Researcher: Which surface does the binder cover on our target, the bacterial toxin HigB-2? We start from a minibinder of 87 residues.

The target sequence is MRFVETPIFTKEVRDLLADDEYRSLQLALLLRPEQGAVIPGSGGLRKLRWGVGGRGKRGGLRVIYYWAAEEEIFYMLFVYPKNVQEDLTPAQLRVLGRLVREEFK

The starting binder is SESDRRFLMLVIQLFYLIARRMLERIREAKRRGMSREERRKLVERYKKQMKPAFDFVLEELPDPADKEELRKAYRKFMKEFREEVKQ

Predicted starting complex, target first:
């Protein structure tokens, strides 16, 4: 199993998680690749809620990823704190999901 | 809008990853002795594969400035493909 990060994800995850916390996130995905709920209408993008234990009392993170089961690759697309106001629209998520499926299937 | 901006950034990053994978495959093929002509055919296949997805995404960006930013990124990827098969 392999993780492929976008440059934006790499930058954001470094800002939001310590190295050992990110390893814990990766391990959780390795054990349960499909634990993030499929975003309806996205064509298979998943949204994972991730608690930031030991960091504080703020809300957790949201991780947008695609699990390419046949390739055994996690495409780590975006990570953001819960307090960020605006999520992608369903149409925008559908476009992202279509792009990933068509280019990696 | 903030969601449109986030969407644009994600799409550009996703095309970056796709193009990087394709370029790595072309570079590996060159190292394994694939001819320049065969590598050019592979590049054309990759470009044909990416074009419909690019056009679809472009239609989903309402702001002309965002469309142009996506076009600039796409032209950069296409230039990298062309440079990879000049030798």
């Amino acid at each position: 199993m392999r993780f492929v990060e976008t440059p934006i994800f790499t930058k954001e995850v470094r800002d939001l998680l310590a190295d050992d916390e990110y390893r814990s996130l990766q391990l959780a995905l390795l054990l349960r690749p499909e634990q993030g709920a499929v975003i309806p209408g996205s064509g298979g993008l998943r949204k994972l809620r991730w608690g930031v234990g030991g960091r504080g009392k703020r809300g957790g993170l949201r991780v947008i990823y695609y699990w390419a089961a046949e390739e055994e690759i996690f495409y780590m697309l975006f990570v953001y704190p819960k307090n960020v106001q605006e999520d992608l629209t369903p149409a925008q998520l559908r476009v992202l999901g279509r792009l990933v499926r068509e280019e990696f299937k | 809008s903030e969601s449109d901006r986030r969407f644009l950034m994600l799409v550009i990053q996703l095309f970056y990853l796709i193009a990087r994978r394709m370029l790595e495959r072309i570079r590996e093929a060159k190292r394994r002795g694939m001819s320049r002509e065969e590598r050019r055919k592979l590049v054309e296949r990759y470009k044909k594969q990416m074009k419909p997805a690019f056009d679809f995404v472009l239609e989903e960006l309402p702001d002309p400035a965002d469309k142009e930013e996506l076009r600039k990124a796409y032209r950069k990827f296409m230039k990298e493909f062309r440079e990879e098969v000049k030798q």

Modeller: It covers the target's C-terminal helix, including Val95, Leu96 and Leu99, the neighbouring strands around Leu77 and Phe78, the patch from Thr6 to Ile8, and the loop around Glu86 and Leu88. The binder's first helix makes most of the contacts, with help from its second. All structures and binding effects here are computed, not measured.

Researcher: Would Q13I/E60M leave it binding any differently from the starting design?

Modeller: Yes, far more weakly, by prediction. Gln13 in the binder's first helix lies against the target's Thr6 and Ile8, and Glu60 in its second meets the target's Val95. Both become hydrophobic, but the variant has no reliable placement, so contacts cannot explain the loss. The start remains our working design.

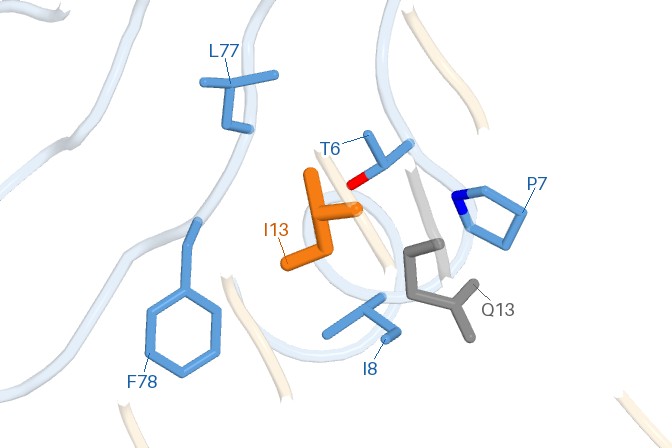
Q13I is shown near target Thr6 and Ile8, with the old side chain gray, the new one orange and target residues blue. Here and below, any dashes link polar atoms that lie close in one sampled model; the text counts only contacts that most of the models share.

Researcher: If we swap in R6F, does the binder hold on any differently?

Modeller: Yes, it is predicted to hold on far better. Arg6, early in the binder's first helix, touches the target's Phe78 and Leu88. Phenylalanine keeps those contacts and adds target Tyr80 and Glu86, while binder Phe7 gains target Leu88 and binder Met9 gains target Phe78. This largely hydrophobic patch probably prefers a nonpolar side chain to a charged one. R6F enters the working design.

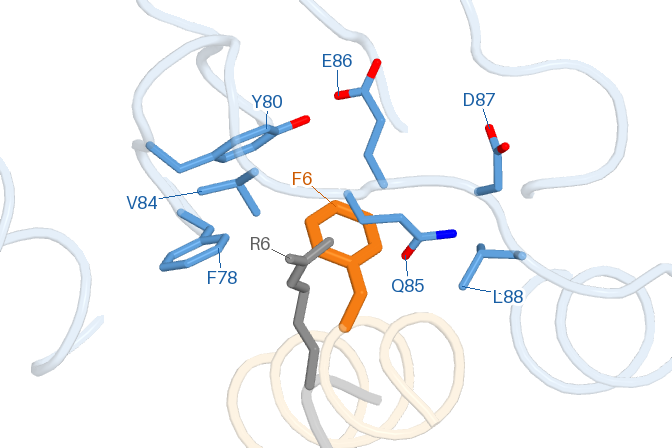
R6F is shown with target Phe78, Tyr80, Glu86 and Leu88.

Researcher: What is the net effect of F7M/L17S?

Modeller: A large predicted loss in binding. The binder's Phe7 sits against target Leu88, Gln92 and Val95, and its Leu17 against target Thr6, Tyr75, Leu77 and Phe104. Losing a ring and trading leucine for a small polar residue may weaken both patches, but the variant's position is too uncertain to tell. We keep neither change.

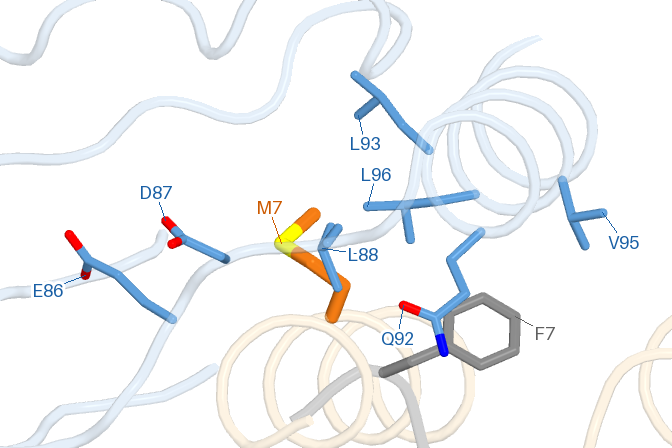
F7M is laid onto the earlier design's pose, near target Leu88, Gln92 and Val95.

Researcher: For L10I/V11R/Q13E, which way does binding move?

Modeller: Sharply downward in the prediction, so the working design stands. Along the first helix, Leu10 contacts target Ile64 and Leu96, Val11 touches target Leu99, and Gln13 hydrogen-bonds to target Thr6. New charges beside this hydrophobic surface could be costly, as could reshaping the leucine, though no dependable bound structure emerges to show it.

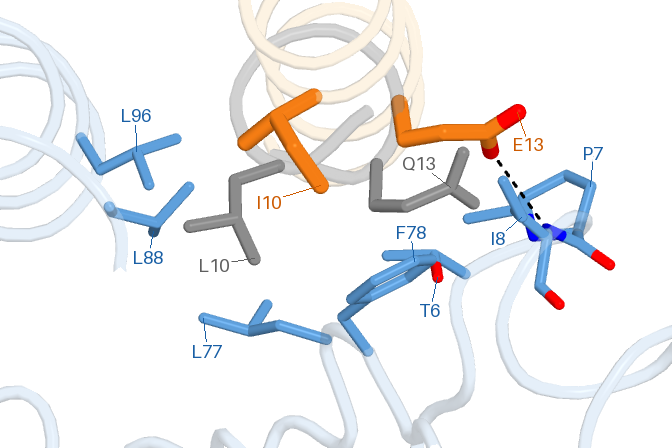
Q13E and L10I appear with target Thr6, Ile8, Phe78 and Leu96.

Researcher: Would S3L/R21M/F56W bind any differently from the working design?

Modeller: Yes, it is expected to bind much more weakly, and is dropped. Binder position 3 trades a backbone hydrogen bond with target Gln85 for contact with Leu88. Methionine at 21 still touches target Phe104, but loses arginine's hydrogen bond to that backbone and its salt bridge to target Glu71. On the second helix, Trp56 lacks phenylalanine's contact with target Leu99. Any of these losses could contribute.

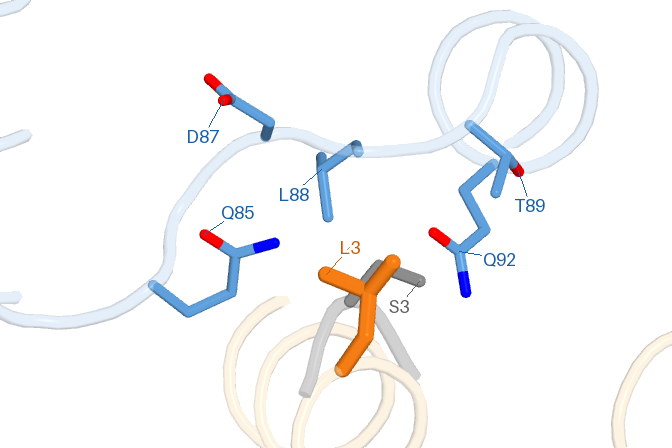
S3L is shown beside target Gln85, Asp87 and Leu88.

Researcher: If we swap in E2M/D4A/L10T, does the hold differ?

Modeller: Yes, the modelled hold is far weaker, so these are left out. The binder loses Glu2's contact with target Gln85 and Asp4's hydrogen bond to target Gln92. Its Thr10 touches target Phe78 instead of Ile64 and Leu96. Smaller and more polar than leucine, threonine plausibly fills that site poorly, although this step does not isolate it.

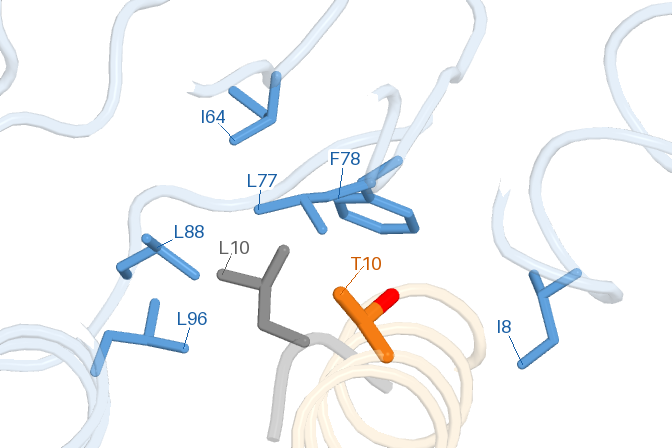
L10T is shown among target Ile64, Phe78 and Leu96.

Researcher: What is the net effect of altering the working design with M9W/Q13E/L14I?

Modeller: A net loss in computed binding, and none is kept. All three positions retain their target partners: Phe78 for Trp9, Thr6 and Ile8 for Glu13, and Leu77, Leu99 and Val100 for Ile14. Farther along, binder Ile18 loses target Phe104, and binder Arg21 loses target Tyr75 and its hydrogen bond to Phe104, while gaining a salt bridge to Glu103. The helix may sit less comfortably, but the cause is unclear.

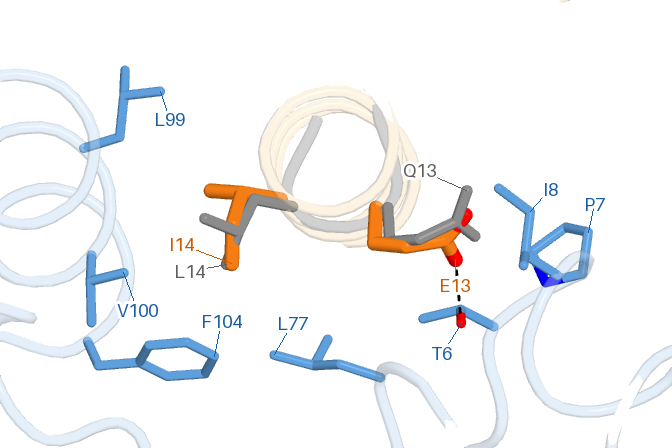
L14I and Q13E appear with target Thr6, Leu77, Leu99 and Val100.

Researcher: For Q13A/I18R, what is the direction of any effect?

Modeller: Upward: predicted binding improves. Binder Ile18 lies against target Leu99, Glu103 and Phe104. Arginine there forms salt bridges with the target's Glu102 and Glu103 and hydrogen-bonds to its Leu99 backbone, which seems to suit this acidic helix end. Binder Ala13 gives up glutamine's hydrogen bond to target Thr6 but fits against Thr6 and Leu77. Neither change earns the credit alone, and both join the working design.

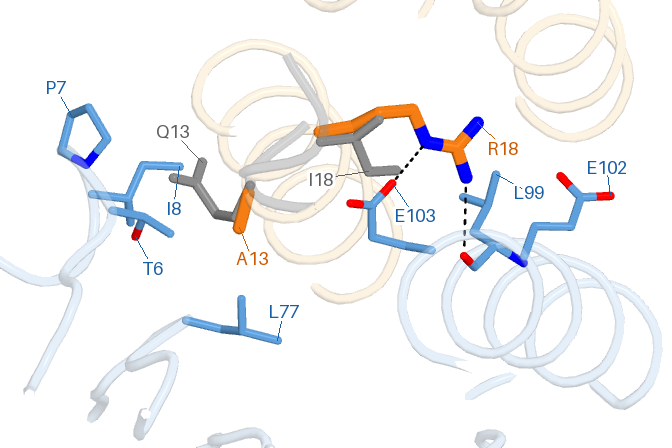
I18R and Q13A appear with target Thr6, Leu77, Glu102 and Glu103.

Researcher: Would L17Y/R18A leave it binding any differently?

Modeller: No, essentially no differently, as modelled. Alanine removes binder Arg18's salt bridges. Meanwhile, where binder Leu17 touches target Thr6, Tyr75 and Leu77, tyrosine reaches along the strands and hydrogen-bonds to the backbones of target Val4 and Met76. A gain may be offsetting a loss. The working design keeps Leu17 and Arg18.

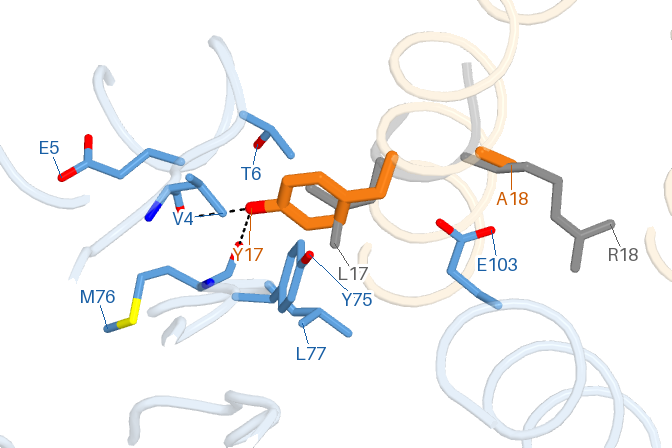
L17Y and R18A appear with target Val4, Tyr75, Met76 and Glu103.

Researcher: With E2A/D55E/K72E swapped in, does it hold on any differently?

Modeller: Not really; the prediction is about the same, and we leave them out. Binder Ala2 touches target Gln85 just as glutamate does. Positions 55 and 72, in the binder's second and third helices, have no consistent contact with the target before or after.

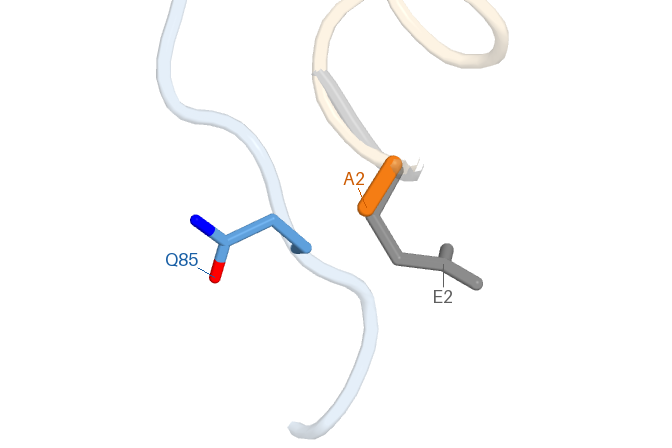
E2A is shown beside target Gln85.

Researcher: What is the net effect of S3N/R20Y/V57A?

Modeller: No appreciable effect is predicted. Binder Asn3 rests on target Asp87, which serine only grazes, and Tyr20 meets target Val4 as arginine does. Shortening binder Val57 removes its contact with target Leu99. These positions seem fairly tolerant, unless their effects cancel. The working design is unchanged.

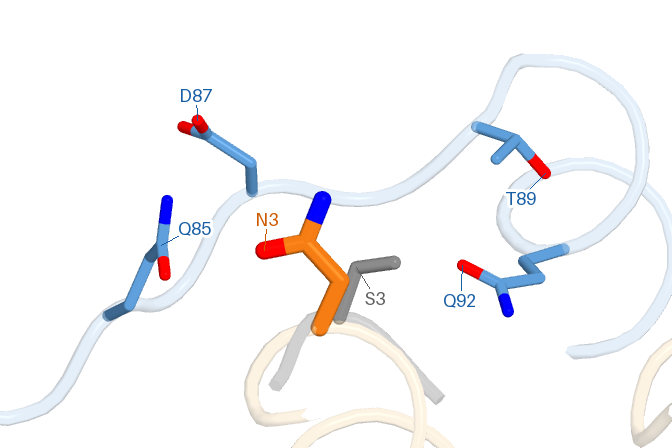
S3N is shown near target Gln85, Asp87 and Thr89.

Researcher: For S3K/F7T/L14W, which way does binding go?

Modeller: Downward: computed binding deteriorates greatly, so none is adopted. Binder Ser3 only skims the target, but Phe7 covers target Leu88, Gln92 and Val95, and Leu14 nestles among target Leu77, Leu99 and Val100. Threonine may leave a gap and tryptophan may crowd its site. That remains inference, since the variant cannot be placed with confidence.

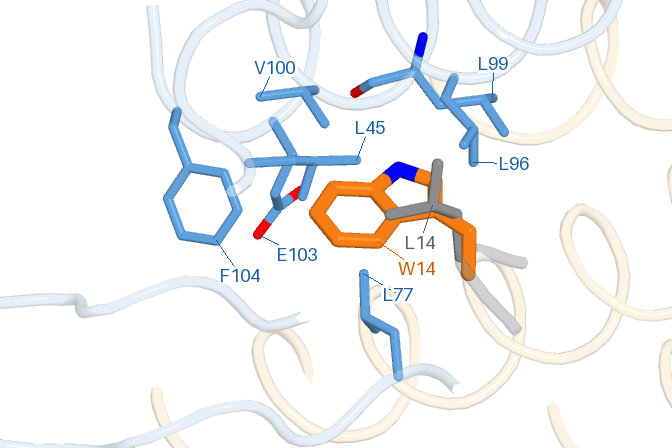
L14W is shown among target Leu77, Leu99, Val100 and Phe104.

Researcher: Would M9W alone make it bind any differently?

Modeller: No, predicted binding is much the same, and Met9 stays. Methionine touches target Phe78, and tryptophan adds target Ile8 without evident benefit. This hints that the earlier loss with M9W/Q13E/L14I owes more to the other changes, though the working design now differs.

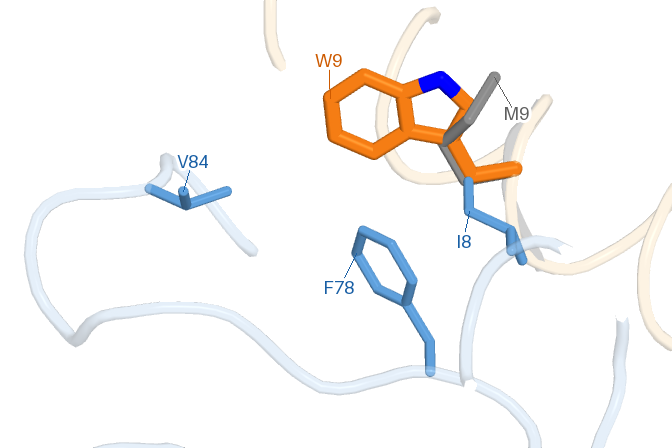
M9W is shown with target Ile8, Phe78 and Val84.

Researcher: If we swap in D4E/F6Y/E60R, is the hold any different?

Modeller: Yes, it loses some hold in the prediction, and is set aside. Binder Glu4 lacks aspartate's hydrogen bond to target Gln92. Tyr6 gains a hydrogen bond to target Tyr80 but loses phenylalanine's contact with Ile64. Binder position 60 goes from faint contact to nothing lasting. The longer acid or the added hydroxyl may fit less well, but this step cannot separate the changes.

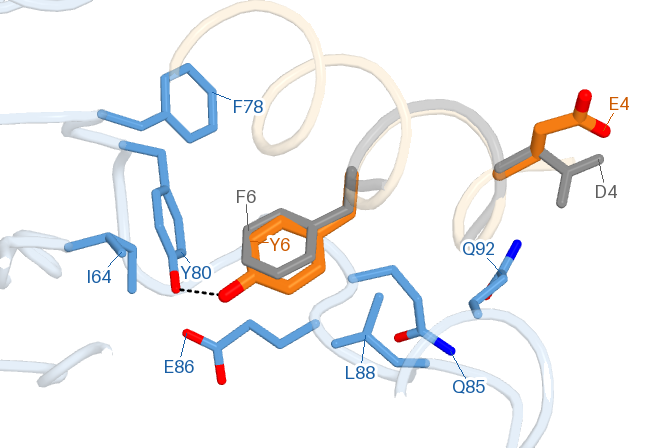
F6Y and D4E appear with target Ile64, Tyr80 and Gln92.

Researcher: What is the net effect of L10H?

Modeller: A net loss in predicted binding, so Leu10 stays. Histidine keeps target Leu96 but exchanges Ile64 for Phe78, and binder Ala13 loses target Thr6. As a lone change, this ties the loss to position 10, where a polar ring probably suits the hydrophobic surroundings less well than leucine.

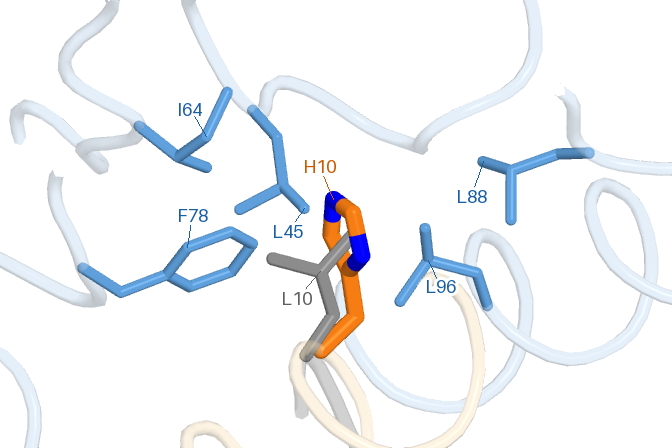
L10H is shown among target Ile64, Phe78 and Leu96.

Researcher: For F6A/L17V/D55E, what is the direction of any effect?

Modeller: Upward: modelled binding improves, and all three enter the working design. Binder Ala6 gives up the ring's contacts, including target Phe78 and Tyr80, and touches Gln85. Val17 keeps only target Tyr75 of leucine's partners, and Glu55 makes no lasting contact. Binder Phe7 shifts from target Leu88 to Leu96, and Met9 gains target Ile8. Smaller side chains might let the helix settle differently, but the contacts do not really explain the gain.

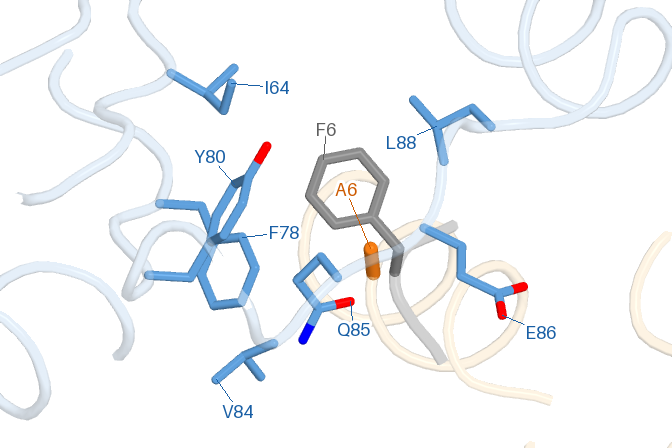
F6A is shown with target Phe78, Tyr80, Gln85 and Leu88.

Researcher: Would S3Q/K79R leave it binding any differently?

Modeller: No, essentially no difference is expected, and neither is kept. Where binder Ser3 only brushes the loop, glutamine contacts target Glu86 and Asp87 and hydrogen-bonds to the Asp87 backbone. Such a bond may gain little over bonding to water. Position 79, in the binder's third helix, stays out of the interface.

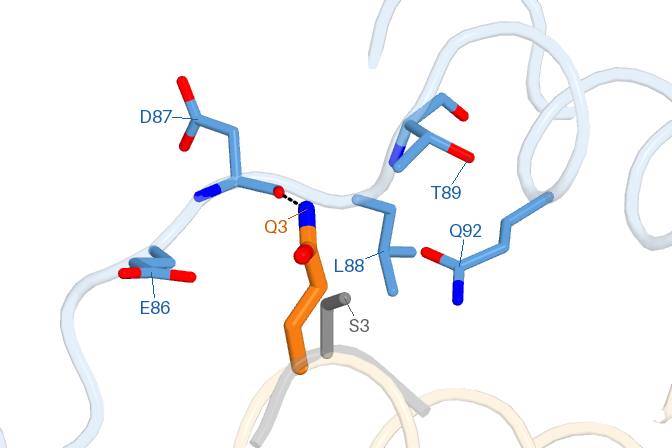
S3Q is shown beside target Glu86, Asp87 and Leu88.

Researcher: Which design comes out best overall?

Modeller: The one carrying R6A/Q13A/L17V/I18R/D55E relative to the start. It is predicted to bind far better than the starting design, and its interface is modelled with confidence.

Its sequence is SESDRAFLMLVIALFYVRARRMLERIREAKRRGMSREERRKLVERYKKQMKPAFEFVLEELPDPADKEELRKAYRKFMKEFREEVKQ

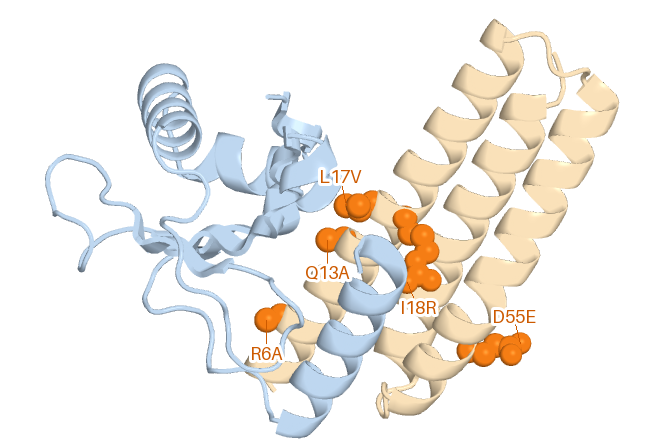
The whole final complex is shown with the target pale blue, the binder pale orange and side chains that differ from the start as orange spheres.

Researcher: What does this target want from a binder?

Modeller: The predictions favor a helix with a hydrophobic central face: Phe7 against target Val95 and Leu96, Leu10 against target Ile64 and Leu96, and Leu14 among target Leu77, Leu99 and Val100. The binder's Phe56 and Val57 support it from the second helix. At the ends, they favor matched polar groups, with Asp4 bonding to target Gln92, Arg18 pairing with target Glu102 and Glu103, and Arg21 with target Glu71 and Glu103.

Binder position 6 appears to prefer a nonpolar residue to arginine, though it need not be large. Small side chains serve at 13 and 17, but tyrosine also seems tolerated at 17. The predictions argue against polar residues at 10 and, less directly because those changes come in groups, against new charges at 11 and 13, replacing Phe7 or Leu14, and removing the polar links of Asp4 or Arg21. Extra contacts at binder positions 3 and 9 bring no clear predicted gain.